# Designing a minibinder against a Pseudomonas RimI-like enzyme

The target is a ribosomal protein S18 acetylase RimI-like enzyme from Pseudomonas.

Target sequence: MQTIRRAELQDAEYITALVTEAYTPYIARIGQKPAPMLEDYRQVLQDNETFVLTDSEEVVGVLVMSPEDTELLLVNVAVSARHKGKGLGKVLMTFCEEHARGKGLAAVRLYTHERMTENIEIYKKLGYLETHRATEDGFARVFMRKAL

Starting binder sequence: GLEEVIEEVIKKIVKVGEEEGALKASEEELYEKGLKRRGEIVLIVAPVKPEKVLKVAKRLEEAIKKAGFDDYNFFFVYLENSLRVMILPADAEF

This is the structural model for those sequences.
């Protein structure tokens, strides 16, 4: 049974493990740990709207969102490496956009590291447009936005 | 095809929801207000009494599994006052 539900505090260790697994292959490409690997997920759960995708109660995806004025910031989306390429990222992104629509928000914004080129192409195919680039905390970021 | 799957899922939502005394929308309202199409994904939003969401979802999952809709994957979204079913082709990528 595949389920999307709000994350609970006890999910934090499983979210941490998932994020670590999903982002570790990118350390060499970026030259440092990607920003999501540096987060304290117990704190992330307190500060954000976080959902998990479970498969038979195993956490296989995570979605972290933060409403900001009239727009929704997609803080992080990750899928277990074993489950990539099976539409789970698309499901989480569709849920994110519907979540924003349900709140009456005008757009979804996100950013990703400029070297995560696969992510940039995926977001473009989903209708996101690049708005600008900036270096923040040593991360070279591409910012993108989709009007709802 | 997909339209037959949608029809069957909505019928199952209505049947389970009525048997549990949980559904807060008619079949017609599910089609008019709850059914959304987002590219390859179909979303069905069903208003359900908060205390019944998990029970309705479990019964619905069992009914869908027995129906054998092998060409599609189903995702159940648990929110406070609604059950949402997301339907994605089984061969979808990303």
């Amino acid at each position: 049974m595949q389920t999307i539900r709000r994350a609970e505090l006890q999910d934090a260790e499983y979210i941490t493990a998932l994020v670590t697994e999903a982002y570790t292959p990118y350390i060499a490409r970026i030259g440092q740990k990607p920003a999501p690997m540096l987060e304290d997920y117990r704190q992330v759960l307190q500060d954000n709207e976080t959902f998990v995708l479970t498969d038979s109660e195993e956490v296989v995806g995570v979605l972290v969102m933060s409403p900001e004025d009239t727009e929704l910031l997609l803080v992080n989306v990750a899928v277990s490496a074993r489950h990539k390429g099976k539409g789970l990222g698309k499901v989480l992104m569709t849920f994110c956009e519907e979540h924003a629509r349900g709140k009456g928000l005008a757009a979804v914004r996100l950013y990703t590291h400029e070297r995560m080129t696969e992510n940039i192409e995926i977001y473009k195919k989903l209708g996101y447009l690049e708005t600008h680039r900036a270096t923040e905390d040593g991360f070279a970021r591409v910012f993108m936005r989709k009007a709802l | 095809g997909l339209e037959e799957v949608i029809e069957e899922v909505i019928k199952k939502i209505v049947k389970v929801g009525e048997e549990e005394g949980a559904l807060k929308a008619s079949e017609e309202e599910l089609y008019e207000k709850g059914l959304k199409r987002r590219g390859e994904i179909v979303l069905i939003v069903a208003p359900v009494k908060p205390e019944k969401v998990l029970k309705v979802a479990k019964r619905l999952e069992e009914a869908i599994k027995k129906a054998g809709f092998d060409d599609y994957n189903f995702f159940f979204v648990y929110l406070e006052n609604s059950l949402r079913v997301m339907i994605l082709p089984a061969d979808a990528e990303f």

The structures and binding effects described here, however plausible, are computed predictions and have not been measured.

## The surface around the target's V91

What happens with the swap F75R, when F75, on the binder's third strand, rests against the target's Q2, L53, L88 and V91? This variant is predicted to weaken binding sharply, and the starting design remains the parent sequence. No reliable bound arrangement emerges, so there are no new contacts to inspect. A charged side chain probably pays heavily for giving up its water among leucines and a valine.

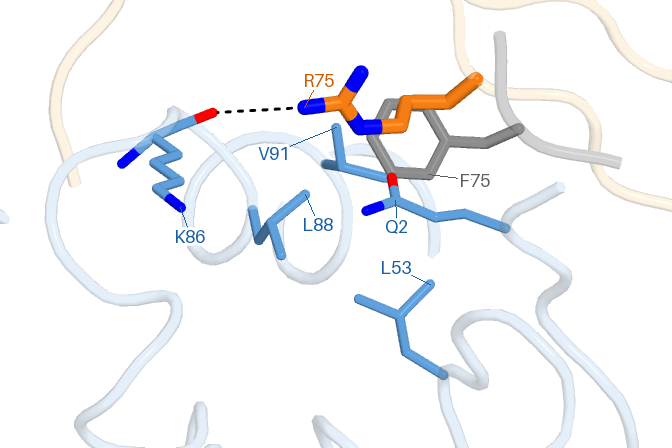
Binder swap F75R near the target's Q2, L53, L88 and V91, with the old side chain gray, the new one orange and target residues blue. Here and below, any dashes link polar atoms that lie close in one sampled model; a bond that most other predictions lack is treated as absent in the text.

How about F75I together with R38K, where R38, on the binder's first strand, lies against the target's T94 and forms a salt bridge with E98, close to the like-charged R101? Predicted binding is essentially unchanged, and neither swap is kept. K38 preserves the salt bridge. I75 leaves the target's L53 and L88 but touches Q2, T3, I4 and V91. Position 75 apparently can do without a ring if it stays hydrophobic.

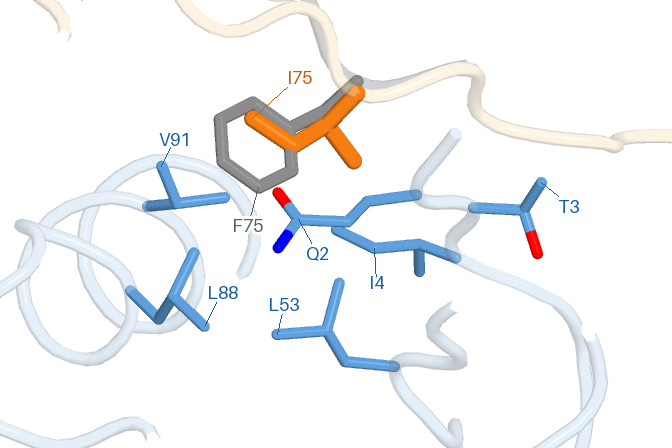
Binder swap F75I with the target's Q2, T3, I4, L53, L88 and V91.

The binder's own L88, on its fourth strand, sits against the target's G87, so what does L88D do? The variant underperforms in silico and is dropped. The aspartate gains a salt bridge with the target's K90 but gives up the contact with G87. An ion pair competing with water may be worth less here than a leucine's nonpolar cover.

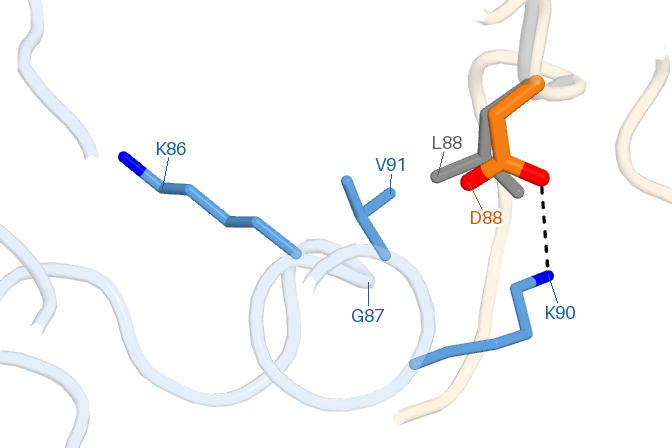
Binder swap L88D beside the target's G87, K90 and V91.

V77, on the binder's third strand, touches the target's I4 and F95; what follows from V77M? The swap is predicted to weaken binding, so valine stays. Methionine reaches the same residues, but the backbone hydrogen bond from the binder's Y78 to the target's I4 disappears. Valine's branched shape suits a strand, and the longer side chain may nudge the paired backbones apart.

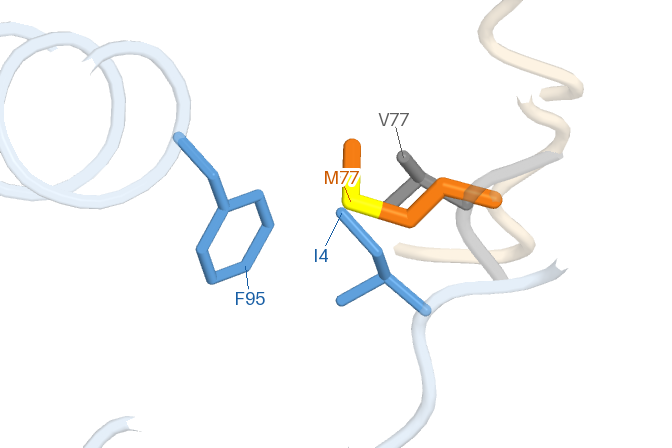
Binder swap V77M with the target's I4 and F95.

What of I41A, on the binder's second strand, where isoleucine covers K90, V91 and T94 of a target helix? In silico it underperforms, and the parent sequence stands. Alanine only grazes T94. A lone methyl group is probably too short to fill the space between strand and helix.

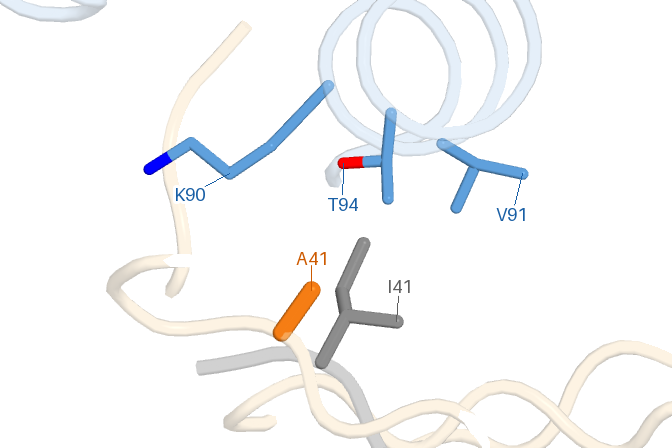
Binder swap I41A facing the target's K90, V91 and T94.

## The binder's tail and its third strand

The binder ends in F94, which hydrogen-bonds to the backbone of the target's G87 and L88 and nestles among G89, K90, M93, I122 and L126. What comes of F94H, combined with R38Y at the salt bridge to the target's E98? The pair is predicted to weaken binding and is set aside. Y38 trades the salt bridge for a hydrogen bond to E98, while H94 retains only the backbone bond to G87. Lost charge pairing and lost hydrophobic packing could each be responsible.

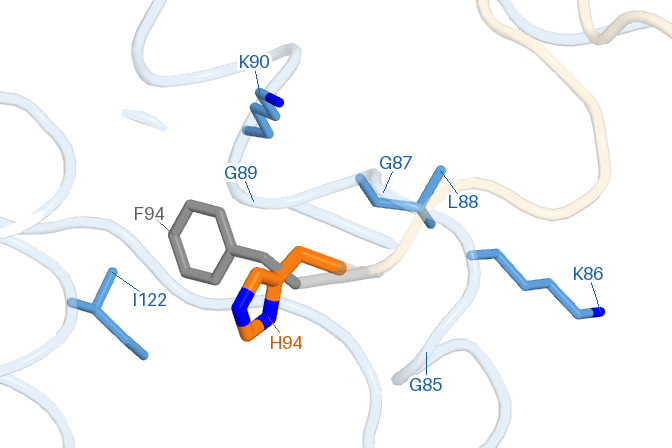
Binder swap F94H near the target's G87, L88, G89, K90 and I122.

How does F75Y fare alongside V77M, when the original residues cover the target's Q2, L53, L88 and V91, and its I4 and F95, respectively? This variant underperforms badly in silico and is discarded. Y75 gains a hydrogen bond to the backbone of the target's K86 but leaves L53, and the bond from binder Y78 to target I4 is again missing. Since V77M alone costs less, tyrosine seems to add a penalty, perhaps by bringing a hydroxyl into a greasy site.

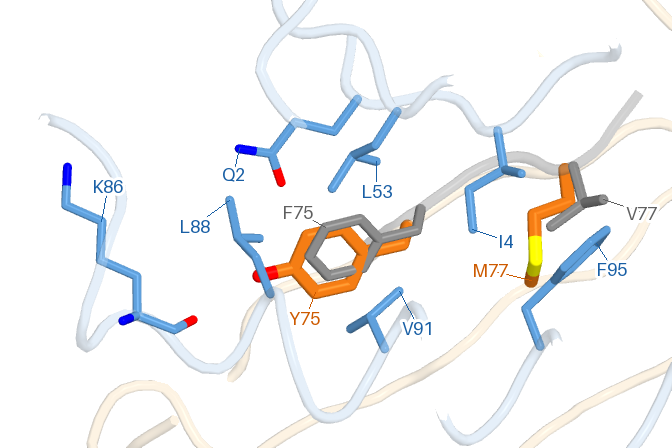
Binder swaps F75Y and V77M with the target's Q2, I4, L53, K86, L88, V91 and F95.

The binder's F76 lies against the target's M1 and pairs its backbone with Q2 and I4. What if F76V is joined by F94I, at the tail residue lodged near the target's M93 and I122? Binding is predicted to weaken, and both phenylalanines stay. V76 keeps the backbone pairing but loses M1, and I94 touches only I122. Both smaller side chains cover less of the target, though their shares of the cost cannot be separated.

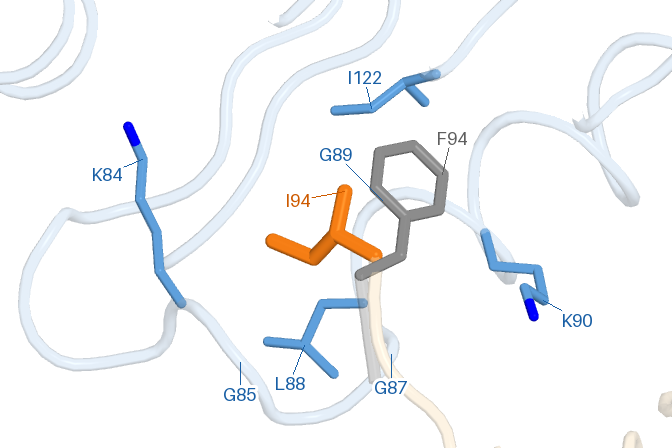
Binder swap F94I near the target's G87, L88, G89, K90 and I122.

And F76Y, at that same contact with the target's M1, together with I41V, where isoleucine spans the target's K90, V91 and T94? This variant outperforms in silico and becomes the parent sequence. Y76 holds both M1 and the backbone pairing, and the backbone of the binder's F74 gains a hydrogen bond to the target's Q2. V41 lets go of V91 but, unlike alanine, still covers K90 and T94. A better-seated strand may explain the gain, but neither swap can be credited alone.

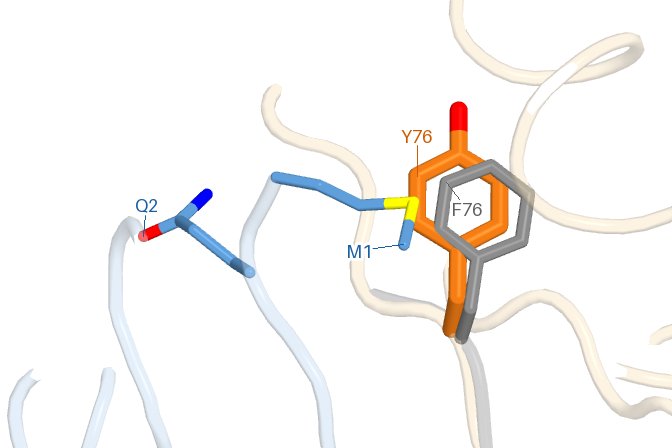
Binder swap F76Y beside the target's M1 and Q2.

Does a charge reversal matter at E28, a residue on the binder's second helix with no lasting target contact? E28K leaves predicted binding about where it was and is not adopted. The lysine makes no lasting contact either, so it probably sits too far away to count.

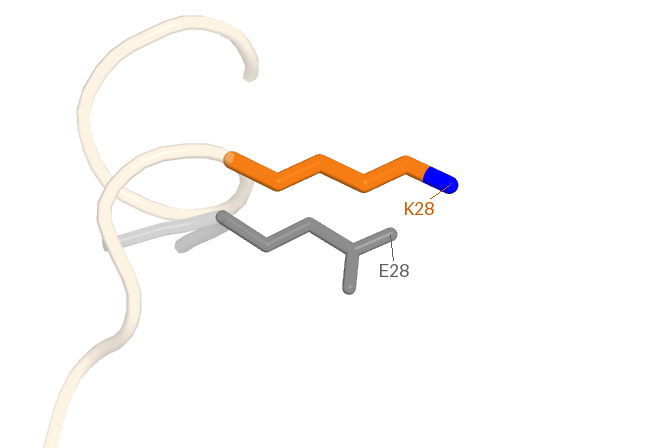
Binder swap E28K, with no target residue near enough to be drawn.

What is the effect of Y76S with F94L, replacing the ring against the target's M1 and the ring among G89, K90, M93, I122 and L126? A large weakening of binding is predicted, and the parent sequence is retained. S76 keeps its backbone bonds but loses M1; L94 touches just G89, K90 and I122. The binder's F74 also loses its bond to Q2, and a new salt bridge from binder E80 to target R6 does not make up the difference. Backbone pairing seems to need side-chain packing around it, though either swap could dominate.

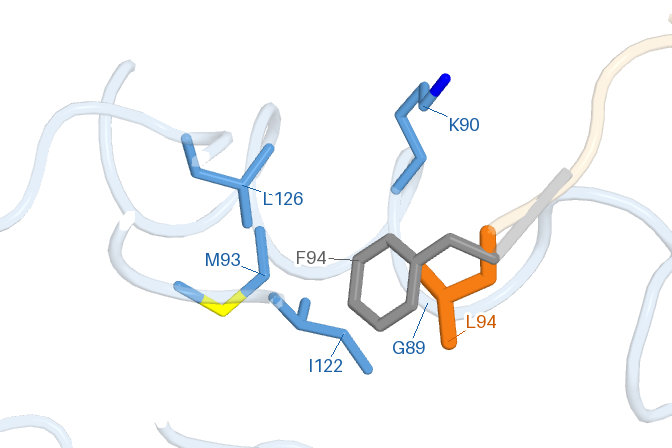
Binder swap F94L with the target's G89, K90, M93, I122 and L126.

Next to the binder's last residue, E93 only brushes the target's G85, G87 and K90, so how does E93K turn out? It is predicted to strengthen binding and is carried forward. The lysine is just as loosely engaged. The binder's Y78 gains contact with the target's M1, while F94 loses its backbone bonds to G87 and L88 and its contact with L126. These contacts do not explain the improvement, nor does simple charge pairing, since the target's K90 is also positive.

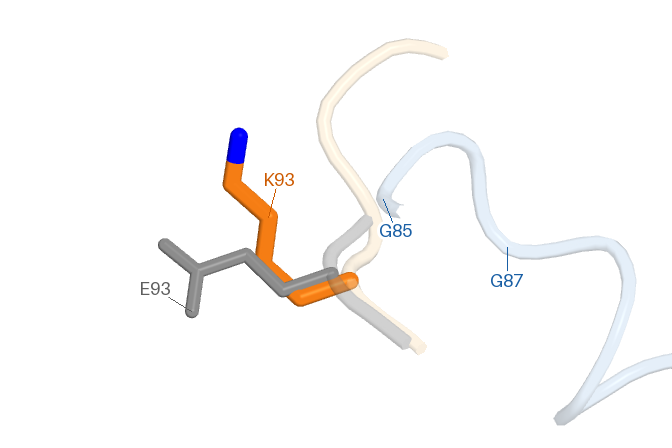
Binder swap E93K near the target's G85 and G87.

## Around the target's M1 and F95

K58, on the binder's third helix, skims the target's M1, while M86, on its fourth strand, lies over the target's V91, T94 and F95. Where do K58R and M86E lead? The variant underperforms by a wide margin in silico and is not kept. R58 settles against M1, but E86 hardly reaches the methionine's former partners, and the binder's L79 loses the target's F51. A carboxylate facing a hydrophobic surface is the likelier culprit, although it is not tested alone.

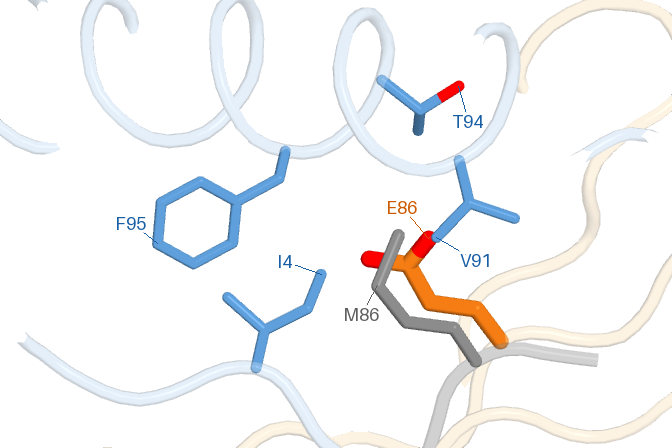
Binder swap M86E with the target's I4, V91, T94 and F95.

Y78, on the binder's third strand, touches the target's M1, T3 and R5 and bonds to the backbone of I4; what does Y78L bring? The variant outperforms the parent sequence in silico and replaces it. Leucine keeps only T3 and the backbone bond, but the neighboring L79 now reaches the target's F95. A smaller side chain may let the end of the strand settle closer to that hydrophobic surface.

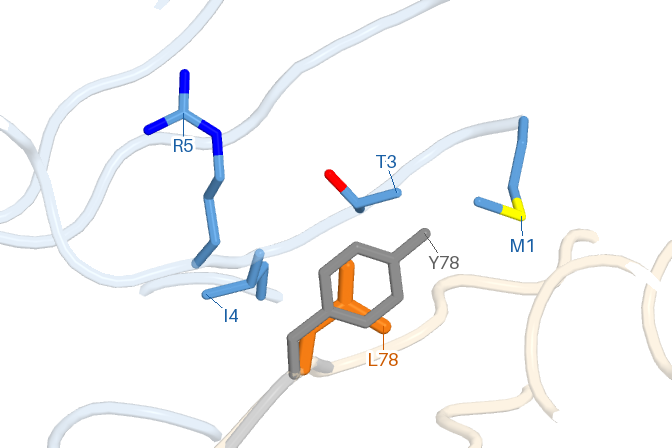
Binder swap Y78L with the target's M1, T3, I4 and R5.

What about E51G and L54P in the binder's third helix, where E51 has no stable target contact and L54 just grazes the target's M1? Little change in binding is predicted, and the parent sequence stays. Neither new residue holds on to the target. The binder's K58 loses M1 and L79 loses F95, while A92 gains a backbone bond to G87, so these small shifts may offset one another. Glycine and proline usually destabilize helices, so this is no assurance that the fold is unharmed.

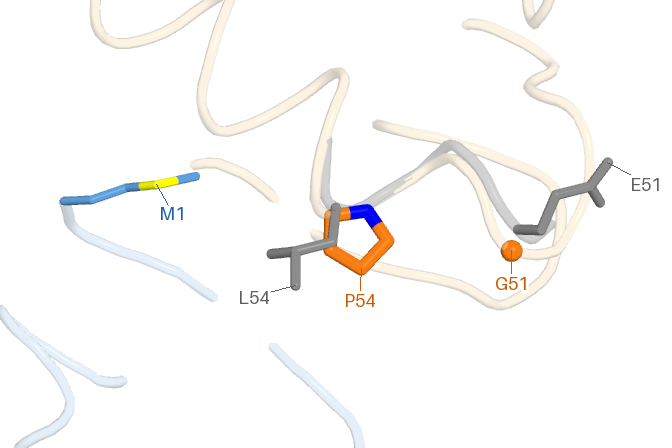
Binder swaps L54P and E51G near the target's M1.

How do Y76H and L79V fare, when the binder's Y76 rests on the target's M1 and its loop residue L79 on F51 and F95? Together they are predicted to weaken binding, and neither is kept. H76 preserves the M1 contact and the backbone pairing, whereas V79 loses F95 and scarcely reaches F51. Valine's shorter reach is the more visible problem, but the more polar histidine may contribute.

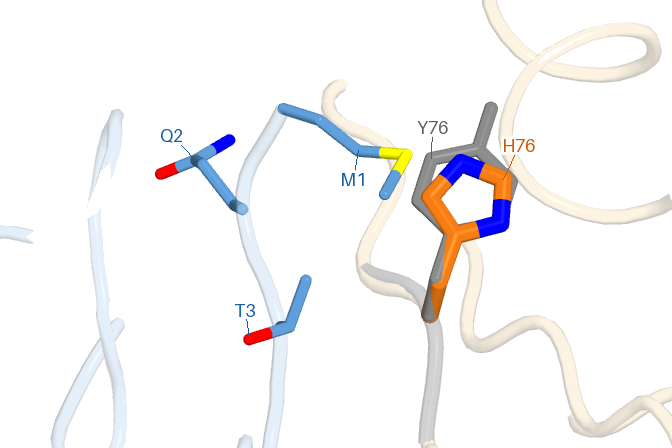
Binder swap Y76H beside the target's M1, Q2 and T3.

## What this target wants

The best design carries I41V, F76Y, Y78L and E93K. It far outperforms the starting design in silico, and its interface is predicted with confidence.

Final binder sequence: GLEEVIEEVIKKIVKVGEEEGALKASEEELYEKGLKRRGEVVLIVAPVKPEKVLKVAKRLEEAIKKAGFDDYNFFYVLLENSLRVMILPADAKF

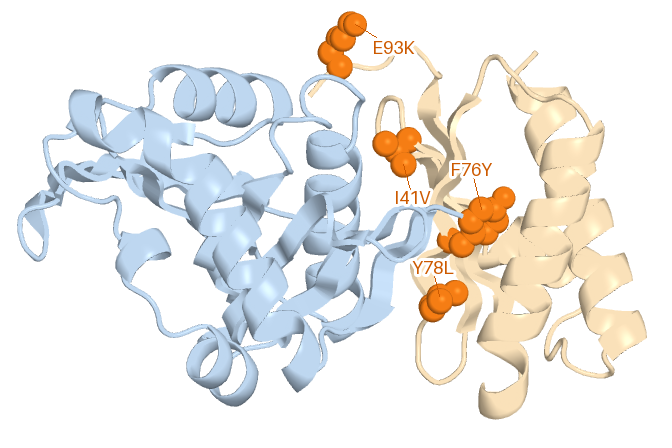
The whole final complex, with the target pale blue, the binder pale orange and the side chains that differ from the start as orange spheres.

The predictions favor a binder strand that pairs with the target's Q2 and I4 through the backbones of positions 76 and 78, supported by hydrophobic side chains. On the binder, that means phenylalanine or isoleucine at 75, valine at 77 against the target's I4 and F95, leucine at 78 and 88, and at least a valine's bulk at 41. Lysine is favored at 93, for unclear reasons.

Other preferences rest on paired swaps and are less certain: tyrosine or phenylalanine at binder position 76 against the target's M1, leucine at 79 against F51, methionine at 86 over V91 and F95, phenylalanine at 94 against M93 and I122, and a positive charge at 38 opposite E98.

The predictions argue against charge at binder positions 75, 86 and 88, a hydroxyl at 75, a longer side chain at 77, and shrinking 41 to alanine. They also disfavor paired swaps that shrink 76, 79 or 94. A new salt bridge or hydrogen bond does not appear to repay the loss of well-fitted hydrophobic packing on this target.